Mutating an antibody Fv against a DUF2188 protein

The target is a DUF2188 domain-containing protein from Microlunatus endophyticus, or possibly one domain of it. The site is a largely helical surface with a short loop alongside. All the complexes here are computer models, and the binding outcomes are predicted from them, not measured.

Target sequence: MIRVSLAPNHDGWEVQVPGLPSARASTAQQAMKLALARHIERVGHTAAQEARVFVTFEIEPDQIDDVIAGVVA

Starting Fv: VH: EVQLVESGGGLVQPGGSLRLSCAASGFTFRRFSIHWVRQAPGKGLEWVAATYPVVGLETYADSVKGRFTISADTSKNTAYLQMNSLRAEDTAVYYCARGSDSPGAPFDYWGQGTLVTVSS VL: DIQMTQSPSSLSASVGDRVTITCRASQSINNYLAWYQQKPGKAPKLLIYSASTLQSGVPSRFSGSRSGTDFTLTISSLQPEDFATYYCQQHYGTYTFGQGTKVEIK

Co-folded model of the target and the binder:
Amino acid sequence: MIRVSLAPNHDGWEVQVPGLPSARASTAQQAMKLALARHIERVGHTAAQEARVFVTFEIEPDQIDDVIAGVVA
Amino acid sequence: EVQLVESGGGLVQPGGSLRLSCAASGFTFRRFSIHWVRQAPGKGLEWVAATYPVVGLETYADSVKGRFTISADTSKNTAYLQMNSLRAEDTAVYYCARGSDSPGAPFDYWGQGTLVTVSS
Amino acid sequence: DIQMTQSPSSLSASVGDRVTITCRASQSINNYLAWYQQKPGKAPKLLIYSASTLQSGVPSRFSGSRSGTDFTLTISSLQPEDFATYYCQQHYGTYTFGQGTKVEIK
Repeated sequence: MIRVSLAPNHDGWEVQVPGLPSARASTAQQAMKLALARHIERVGHTAAQEARVFVTFEIEPDQIDDVIAGVVA
Repeated sequence: EVQLVESGGGLVQPGGSLRLSCAASGFTFRRFSIHWVRQAPGKGLEWVAATYPVVGLETYADSVKGRFTISADTSKNTAYLQMNSLRAEDTAVYYCARGSDSPGAPFDYWGQGTLVTVSS
Repeated sequence: DIQMTQSPSSLSASVGDRVTITCRASQSINNYLAWYQQKPGKAPKLLIYSASTLQSGVPSRFSGSRSGTDFTLTISSLQPEDFATYYCQQHYGTYTFGQGTKVEIK
């Protein structure tokens, strides 16, 4: 499961791709791009085109208002 | 046959700018990552930057962030490296390389390189 | 940052010798380790990927292995064309090369 979650203290987004170390991106859009690029590199372009990829944004209940208000880009 | 051809190297003064090109052929350009790797005279290999055209992502080594910009033009099958605020330590042969379709995207094809010399 | 420590920095060997080059990762990189050969004035050439998989067209005297974070390139019987510099590279989310091993004729 590819996971994207908020980093501590609104310090960007944590990106977790199975089998790779976690990484940080400064915006949700960059986190999605990074997740997809790492997925494609992990499995190869051919395999990446043969199945759906799922990227899960994990937002804790106490983070929802901050995300909506734009406190985290 | 897969080919990568770098161009645009030359002599430039410190603080100057230069744009390198990597013309690709023999493969579906947008499906593969393109990387710049440099090698200072007598030194080892250093990864510089990558572009992932299919997702529109660019990544950089810390040593070049803020000074270099990698881009791709899929209509021309060409990647570019815009180098600004050049320093003497940027002197190197610059290779472009393709990230393969194998797991982990090792670099299976390389150009022959273009020399950048940053000197007064 | 993932650091790749390659050893030795250089070695001298004779045609027919068995040559072993090692590369150690500063943390787990699974099997995302590649080996490249570079001759003077030429671009690097991919030899091994995924730690032990031989790239197409590479002679079978080249092999790669992994034990934890230690990786080994072996040339079972050195040939005249194998005198070159060899680099390991991790591609486990980022890209870091070892410093290289120069294999010279004795």

Antibody residues carry H: or L: for the heavy or light chain, and target residues have no prefix. Numbering is sequential along each chain rather than by an antibody scheme. At the start, CDR-H2 lies along the helix from Lys33 to Glu41, CDR-H1 and CDR-H3 converge on His45, and the light chain meets the Gly19 to Pro21 loop as well as Arg38 and Glu41. Each trial mutates the current lead, the best design so far, and is compared with it.

1. The first trial combines H:Y52D, H:L57G and L:Y92V. H:Tyr52 rests on Ala37 and Glu41 and hydrogen-bonds to the latter, H:Leu57 lies against Lys33 and Leu34, and L:Tyr92 covers Leu20 and Pro21. With these mutations, affinity is predicted to decrease. The variant has no reliable pose. All three side chains shrink and a carboxylate arrives near Glu41, so lost packing and repulsion are both plausible.

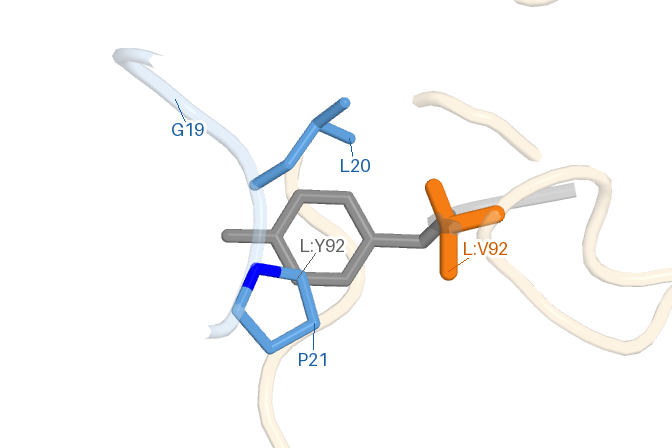
L:Y92V overlaid on the earlier pose near Gly19, Leu20 and Pro21, with the old side chain gray, the new one orange and target residues blue. Dashes in these pictures mark polar contacts in a single prediction; the text goes by what most predictions agree on, which may be fewer bonds.

2. H:G56W puts an indole on a CDR-H2 glycine whose backbone hydrogen-bonds to Lys33. The change is predicted to hurt binding. The Fv can no longer be placed with confidence, perhaps because tryptophan is too bulky so close to the helix.

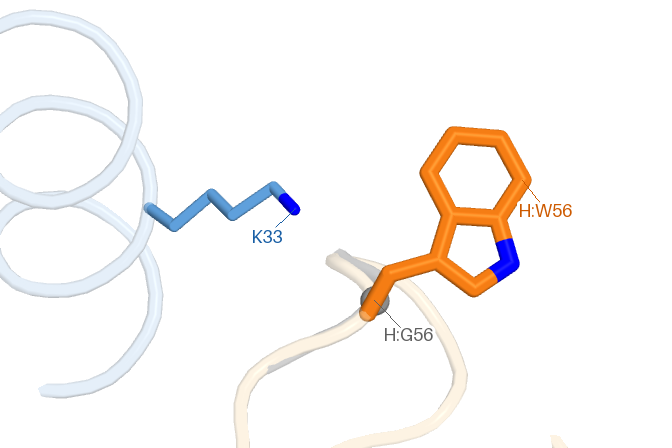
H:G56W beside Lys33.

3. H:G104H and L:G93V replace two glycines. The first, in CDR-H3, bonds backbone to backbone with Glu41, and the second, in CDR-L3, offers its backbone to Arg38. Where both mutations are made, computed affinity slips. No convincing pose emerges. Crowding is possible at either position, and the two effects cannot be separated.

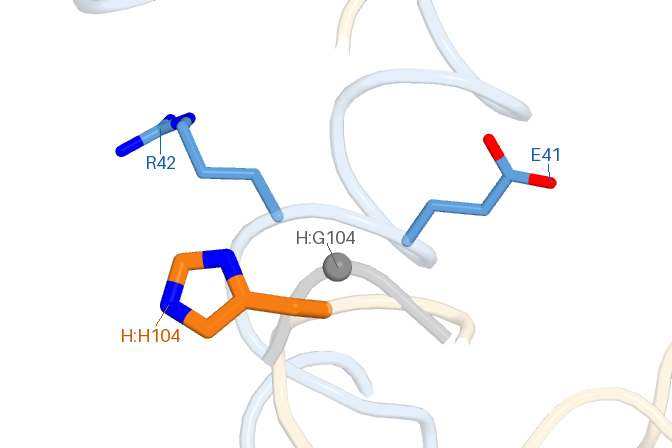
H:G104H overlaid on the earlier pose, with Glu41 and Arg42.

4. H:D101L replaces a CDR-H3 aspartate that sits against Gly44 and His45, hydrogen-bonding to the His45 backbone and to both backbone and side chain of Thr46. With leucine here, the complex is expected to be less stable. Its geometry becomes uncertain. Leucine is similarly branched but has no side-chain oxygens, so the missing hydrogen bonds are a likely cause.

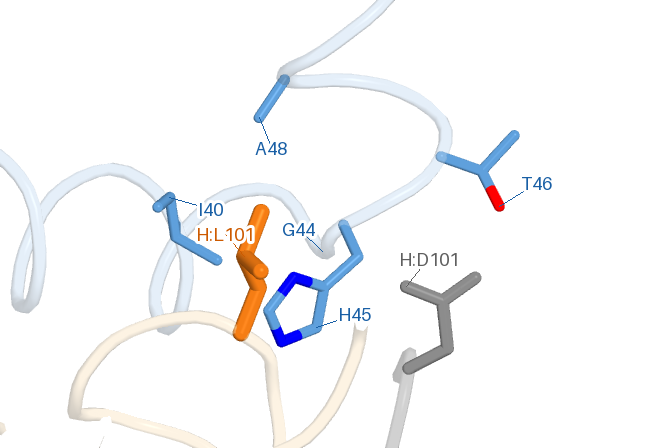
H:D101L overlaid on the earlier pose near Gly44, His45 and Thr46.

5. H:G104K puts a long, positively charged side chain on the glycine that pairs with the Glu41 backbone. The model predicts greatly improved binding. The backbone bond survives, and the contact changes lie elsewhere: H:Ser33 gains hydrogen bonds to His45 and H:Arg31 settles against Gln49, while H:Asp101 lets go of His45 and H:Ala105 leaves Glu41. The lysine side chain has no steady partner, so it may work by reshaping CDR-H3 and reseating the neighbouring loop. This variant becomes the current lead.

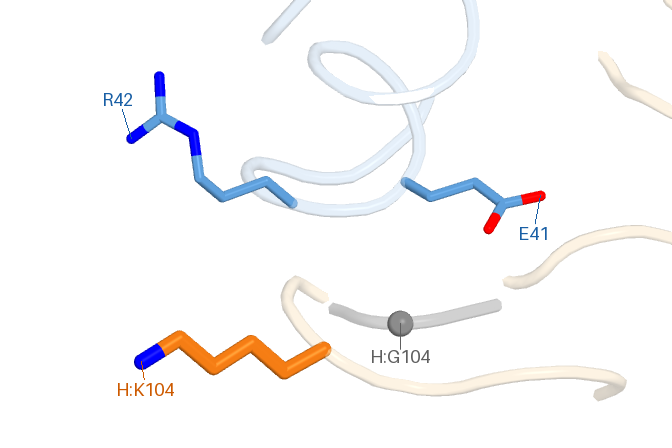
H:G104K with Glu41 and Arg42.

6. H:L57D and H:P103T alter the leucine lying on Lys33 and Leu34 and a CDR-H3 proline resting on Val43. Against the current lead, the predicted hold on the target is far looser. There is no dependable pose to inspect. A charge beside Leu34 may be costly to bury, and losing proline may slacken the loop.

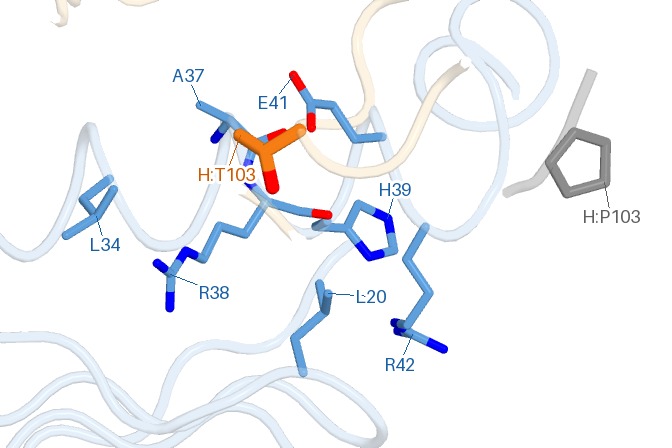
H:P103T overlaid on the earlier pose, with Arg38, Glu41 and Arg42 among the residues drawn.

7. H:F32Y adds a hydroxyl to the CDR-H1 ring against His45, and L:Y95N replaces a CDR-L3 tyrosine hydrogen-bonded to Glu41. With this pair, affinity is expected to increase. H:Tyr32 stays on His45, whereas L:Asn95 makes no lasting contact. The backbones of H:Ser100 and H:Asp101 now bond to that of His45, although H:Asp101 loses the Thr46 backbone and L:Gly93 loses Arg38. A better fit around His45 may explain the gain, but neither mutation can claim it alone. Both are carried forward.

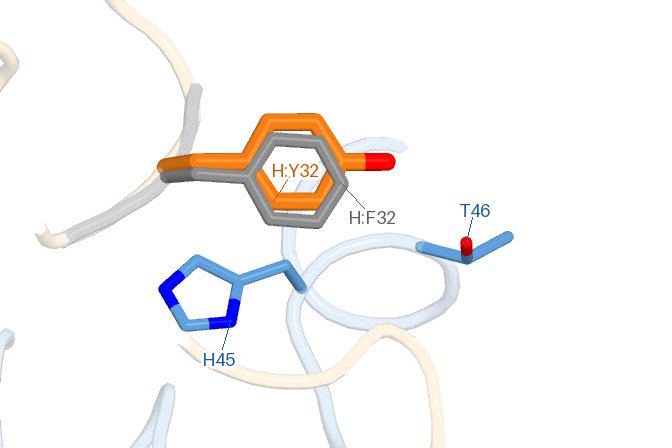
H:F32Y beside His45 and Thr46.

8. Next come H:V55Y, H:G99R and H:D101N. H:Val55 contacts Leu36, H:Gly99 grazes His45, and H:Asp101 hydrogen-bonds to the His45 backbone and to Thr46. The combination is predicted to hurt binding badly. No clear binding mode remains. Two much larger side chains could crowd the site, and the loss of the aspartate's charge may contribute.

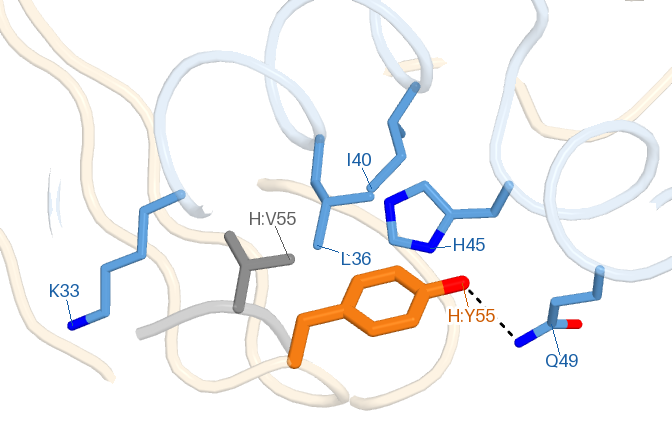
H:V55Y with Lys33, Leu36, Ile40, His45 and Gln49.

9. H:Y52H changes only the CDR-H2 tyrosine that lies over Ala37 and Glu41 and hydrogen-bonds to the glutamate. Where it is made, modelled affinity falls steeply. The pose is unresolved. Histidine is also aromatic and polar, but it is shorter, and probably cannot cover the helix and reach the carboxylate at once.

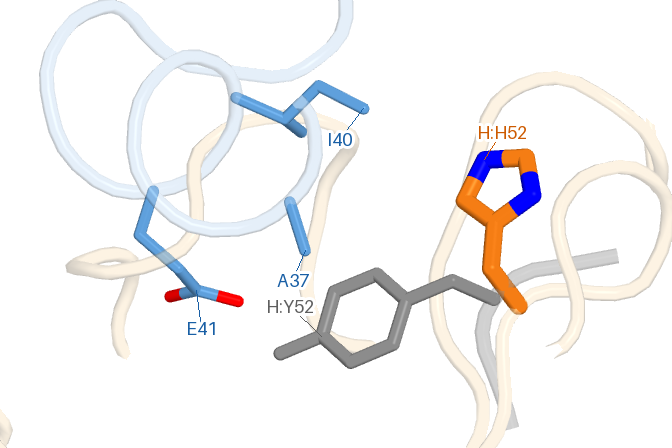
H:Y52H overlaid on the earlier pose, with Ala37, Ile40 and Glu41.

10. H:S33N enlarges a CDR-H1 serine whose backbone hydrogen-bonds to His45. With asparagine here, the complex is predicted to be much less stable. H:Asn33 has no persistent target contact, and H:Ser100 also loses a bond to His45. The larger amide probably disturbs how the two loops close around the histidine, suggesting that even a backbone contact can depend on the side chain.

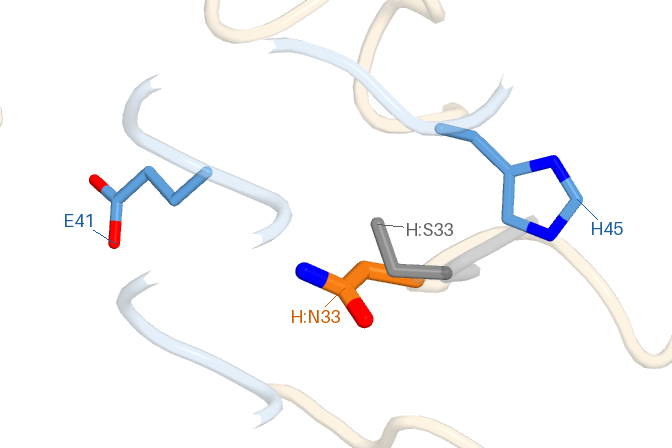
H:S33N with Glu41 and His45.

11. H:R31Q replaces a CDR-H1 arginine that leans on and hydrogen-bonds to Gln49, while H:G56D replaces the glycine bonded to Lys33. The model predicts essentially unaltered binding. H:Gln31 still touches Gln49 but lacks the hydrogen bond. H:Asp56 keeps the backbone bond and adds packing and a salt bridge with Lys33, and L:Gly93 regains Arg38. Gains and losses may cancel, or each may be small. Neither mutation is adopted in this trial.

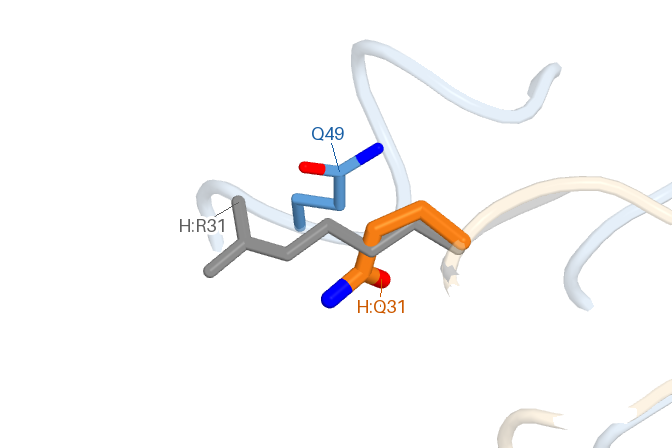
H:R31Q beside Gln49.

12. H:L57A, H:K104R and L:T94S go in together. The leucine covers Lys33 and Leu34, the lysine bonds to Glu41 through its backbone, and the CDR-L3 threonine has no regular target partner. Relative to the current lead, the computed grip is much weaker. No trustworthy pose is found. Trimming the leucine is an obvious suspect, but the two conservative swaps cannot be cleared.

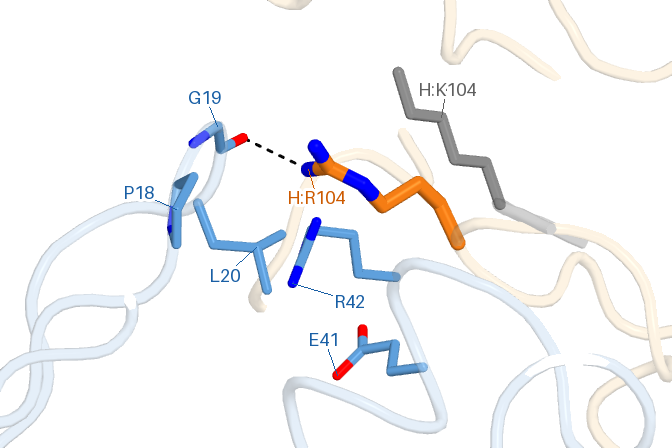
H:K104R with Pro18, Gly19, Leu20, Glu41 and Arg42.

13. H:G99T and L:Y32K change the CDR-H3 glycine that brushes His45 and the CDR-L1 tyrosine resting on Leu20. With both, affinity is expected to drop sharply. Neither new residue engages the target steadily. H:Ser33 and H:Ser100 lose their bonds to His45, while H:Asp101 picks up bonds to the His45 and Thr46 backbones and L:Gly93 to Arg38. These apparently cannot offset a disturbed fit around His45, the loss of the ring on Leu20, or both.

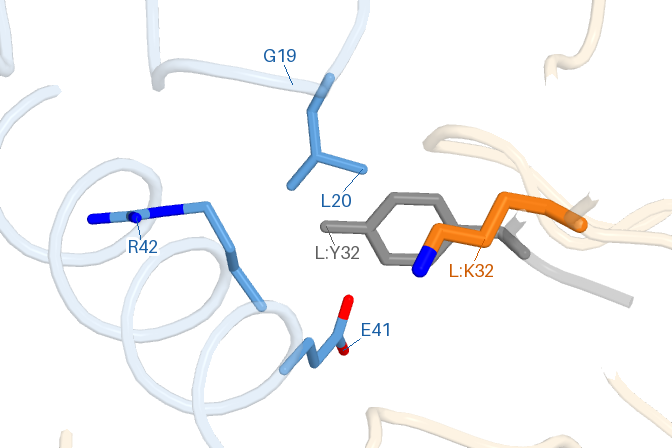
L:Y32K with Gly19, Leu20, Glu41 and Arg42.

14. H:R31A leaves a methyl group where arginine packs against and hydrogen-bonds to Gln49. This change is predicted to hurt binding severely. The model settles on no firm pose. Since glutamine is tolerated here, at least alongside H:G56D, reaching Gln49 may matter more than carrying a positive charge.

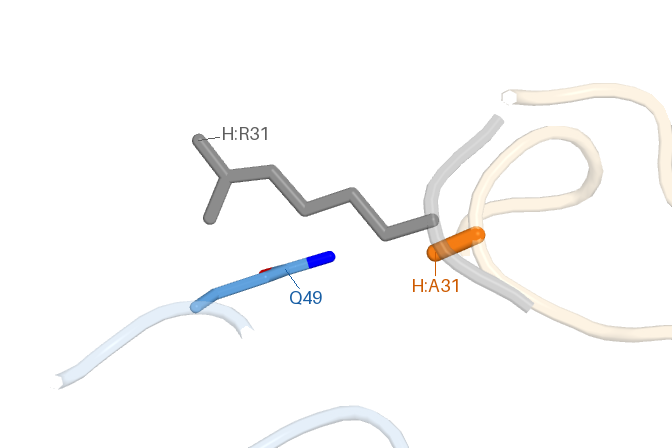
H:R31A beside Gln49.

15. This trial brings H:S100H, L:Y92F and L:G93E. The serine's backbone bonds to His45, the tyrosine covers Leu20 and Pro21, and the glycine only skims those two residues and Arg38. Where all three are made, predicted affinity plunges. Without a credible pose, contacts cannot explain the result. Phenylalanine retains the ring, so added bulk at the two small positions seems the likelier cause.

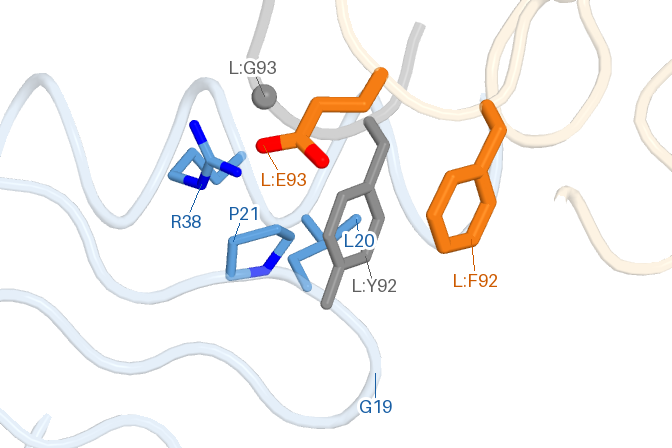
L:Y92F and L:G93E with Gly19, Leu20, Pro21 and Arg38.

16. H:G56V, H:K104W and L:Y32I introduce three hydrophobic side chains. The old heavy-chain residues bond through their backbones to Lys33 and Glu41, respectively, and the tyrosine lies on Leu20. If the Fv acquires all three, the modelled complex is far less stable. Its arrangement is poorly defined. Removing the lysine may undo the gain of trial 5, though either β-branched replacement could also fit badly.

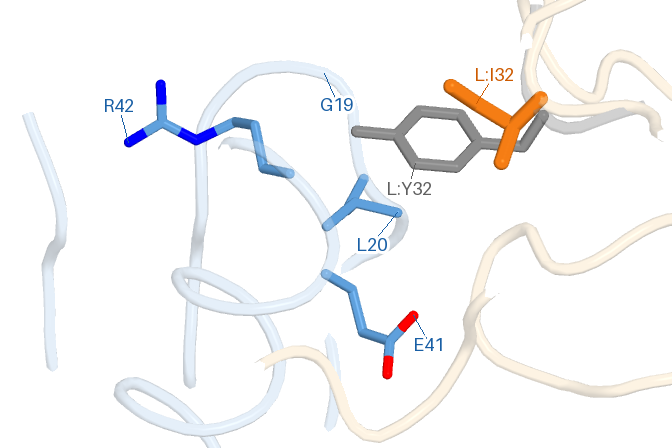
L:Y32I overlaid on the earlier pose, with Gly19, Leu20, Glu41 and Arg42.

17. H:R31Q and H:G56D return, now with H:L57F. In the current lead, the arginine engages Gln49, the glycine bonds to Lys33, and the leucine spans Lys33 and Leu34. The model predicts improved binding. The contacts of trial 11 reappear, including the Lys33 salt bridge and the bond from L:Gly93 to Arg38, and H:Phe57 extends the leucine's footprint to Ala37. Only phenylalanine distinguishes this variant from that neutral one, so its broader nonpolar face probably supplies the gain in this background. All three mutations join the current lead.

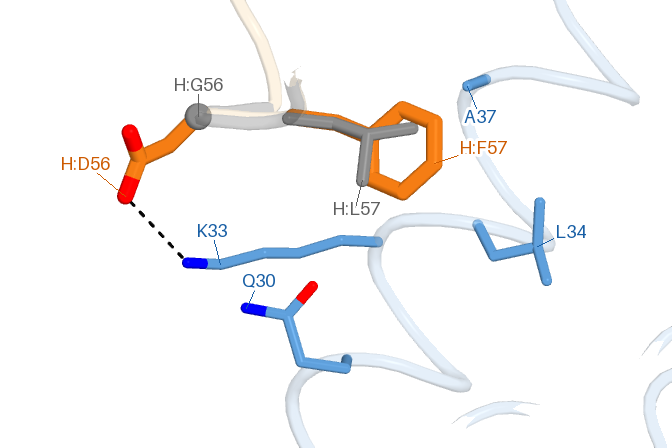
H:L57F and H:G56D with Gln30, Lys33, Leu34 and Ala37.

18. H:V55K, H:D101Y and L:G93Q replace the valine now touching Leu36 and Ala37, the aspartate bonded to Thr46, and the glycine bonded to Arg38. Compared with the current lead, the predicted hold is much looser. The variant cannot be positioned reliably. A charge on a nonpolar patch, a ring in place of a compact acid, and crowding near Arg38 could each be responsible.

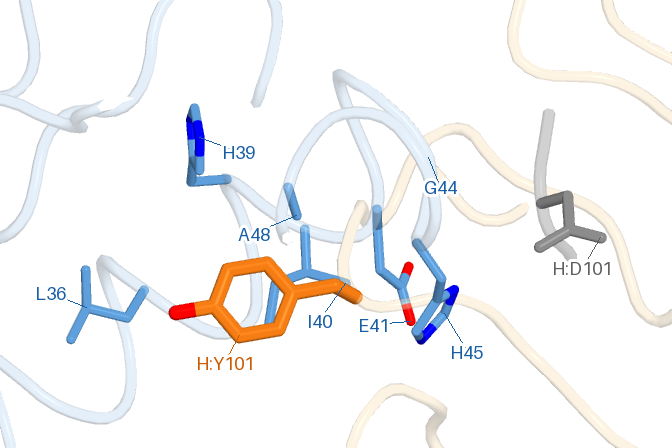
H:D101Y overlaid on the earlier pose, with Ile40, Gly44 and His45 among the residues drawn.

The best design is that of trial 17, carrying H:R31Q, H:F32Y, H:G56D, H:L57F, H:G104K and L:Y95N. It is predicted to bind far better than the starting Fv, with moderate confidence in the modelled interface.

Final Fv: VH: EVQLVESGGGLVQPGGSLRLSCAASGFTFRQYSIHWVRQAPGKGLEWVAATYPVVDFETYADSVKGRFTISADTSKNTAYLQMNSLRAEDTAVYYCARGSDSPKAPFDYWGQGTLVTVSS VL: DIQMTQSPSSLSASVGDRVTITCRASQSINNYLAWYQQKPGKAPKLLIYSASTLQSGVPSRFSGSRSGTDFTLTISSLQPEDFATYYCQQHYGTNTFGQGTKVEIK

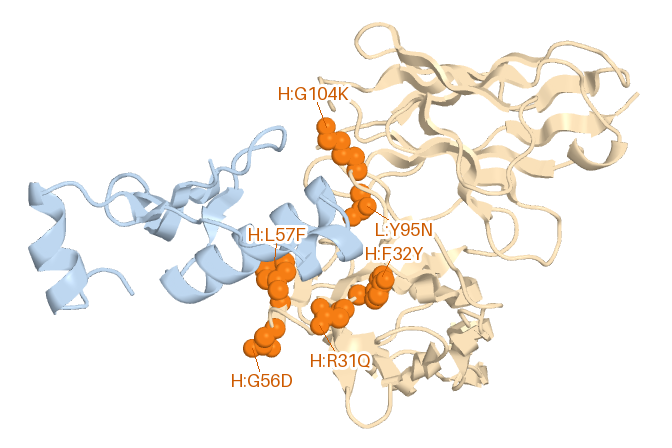
The whole final complex, with the target pale blue, the binder pale orange and side chains that differ from the start as orange spheres.

Along the helix from Lys33 to Glu41, the predictions favor broad nonpolar coverage from CDR-H2: H:Phe57 across Lys33, Leu34 and Ala37, H:Val55 on Leu36 and Ala37, and H:Tyr52 reaching Glu41, a role histidine does not fill. H:Asp56 can pair with Lys33, though its own benefit is unproven, while tryptophan there is disfavored.

Around His45, they favor an aromatic residue at H:32 and compact residues that allow backbone hydrogen bonding, most clearly H:Ser33 and probably H:Gly99 and H:Ser100. H:101 suits an aspartate that can bond to Thr46, and H:31 appears to need enough length to reach Gln49. Lysine at H:104 gives the largest predicted gain, apparently indirectly. On the light chain, the favored designs keep L:Tyr32 and L:Tyr92 over the Leu20 loop and L:Gly93 beside Arg38, although these are only ever mutated in combinations.

The predictions argue against shortening H:52 or H:31 until it misses its partner, putting asparagine at H:33, or making H:101 hydrophobic. More tentatively, they also discourage shrinking H:57 or placing charges against Leu20, Leu34 and Leu36.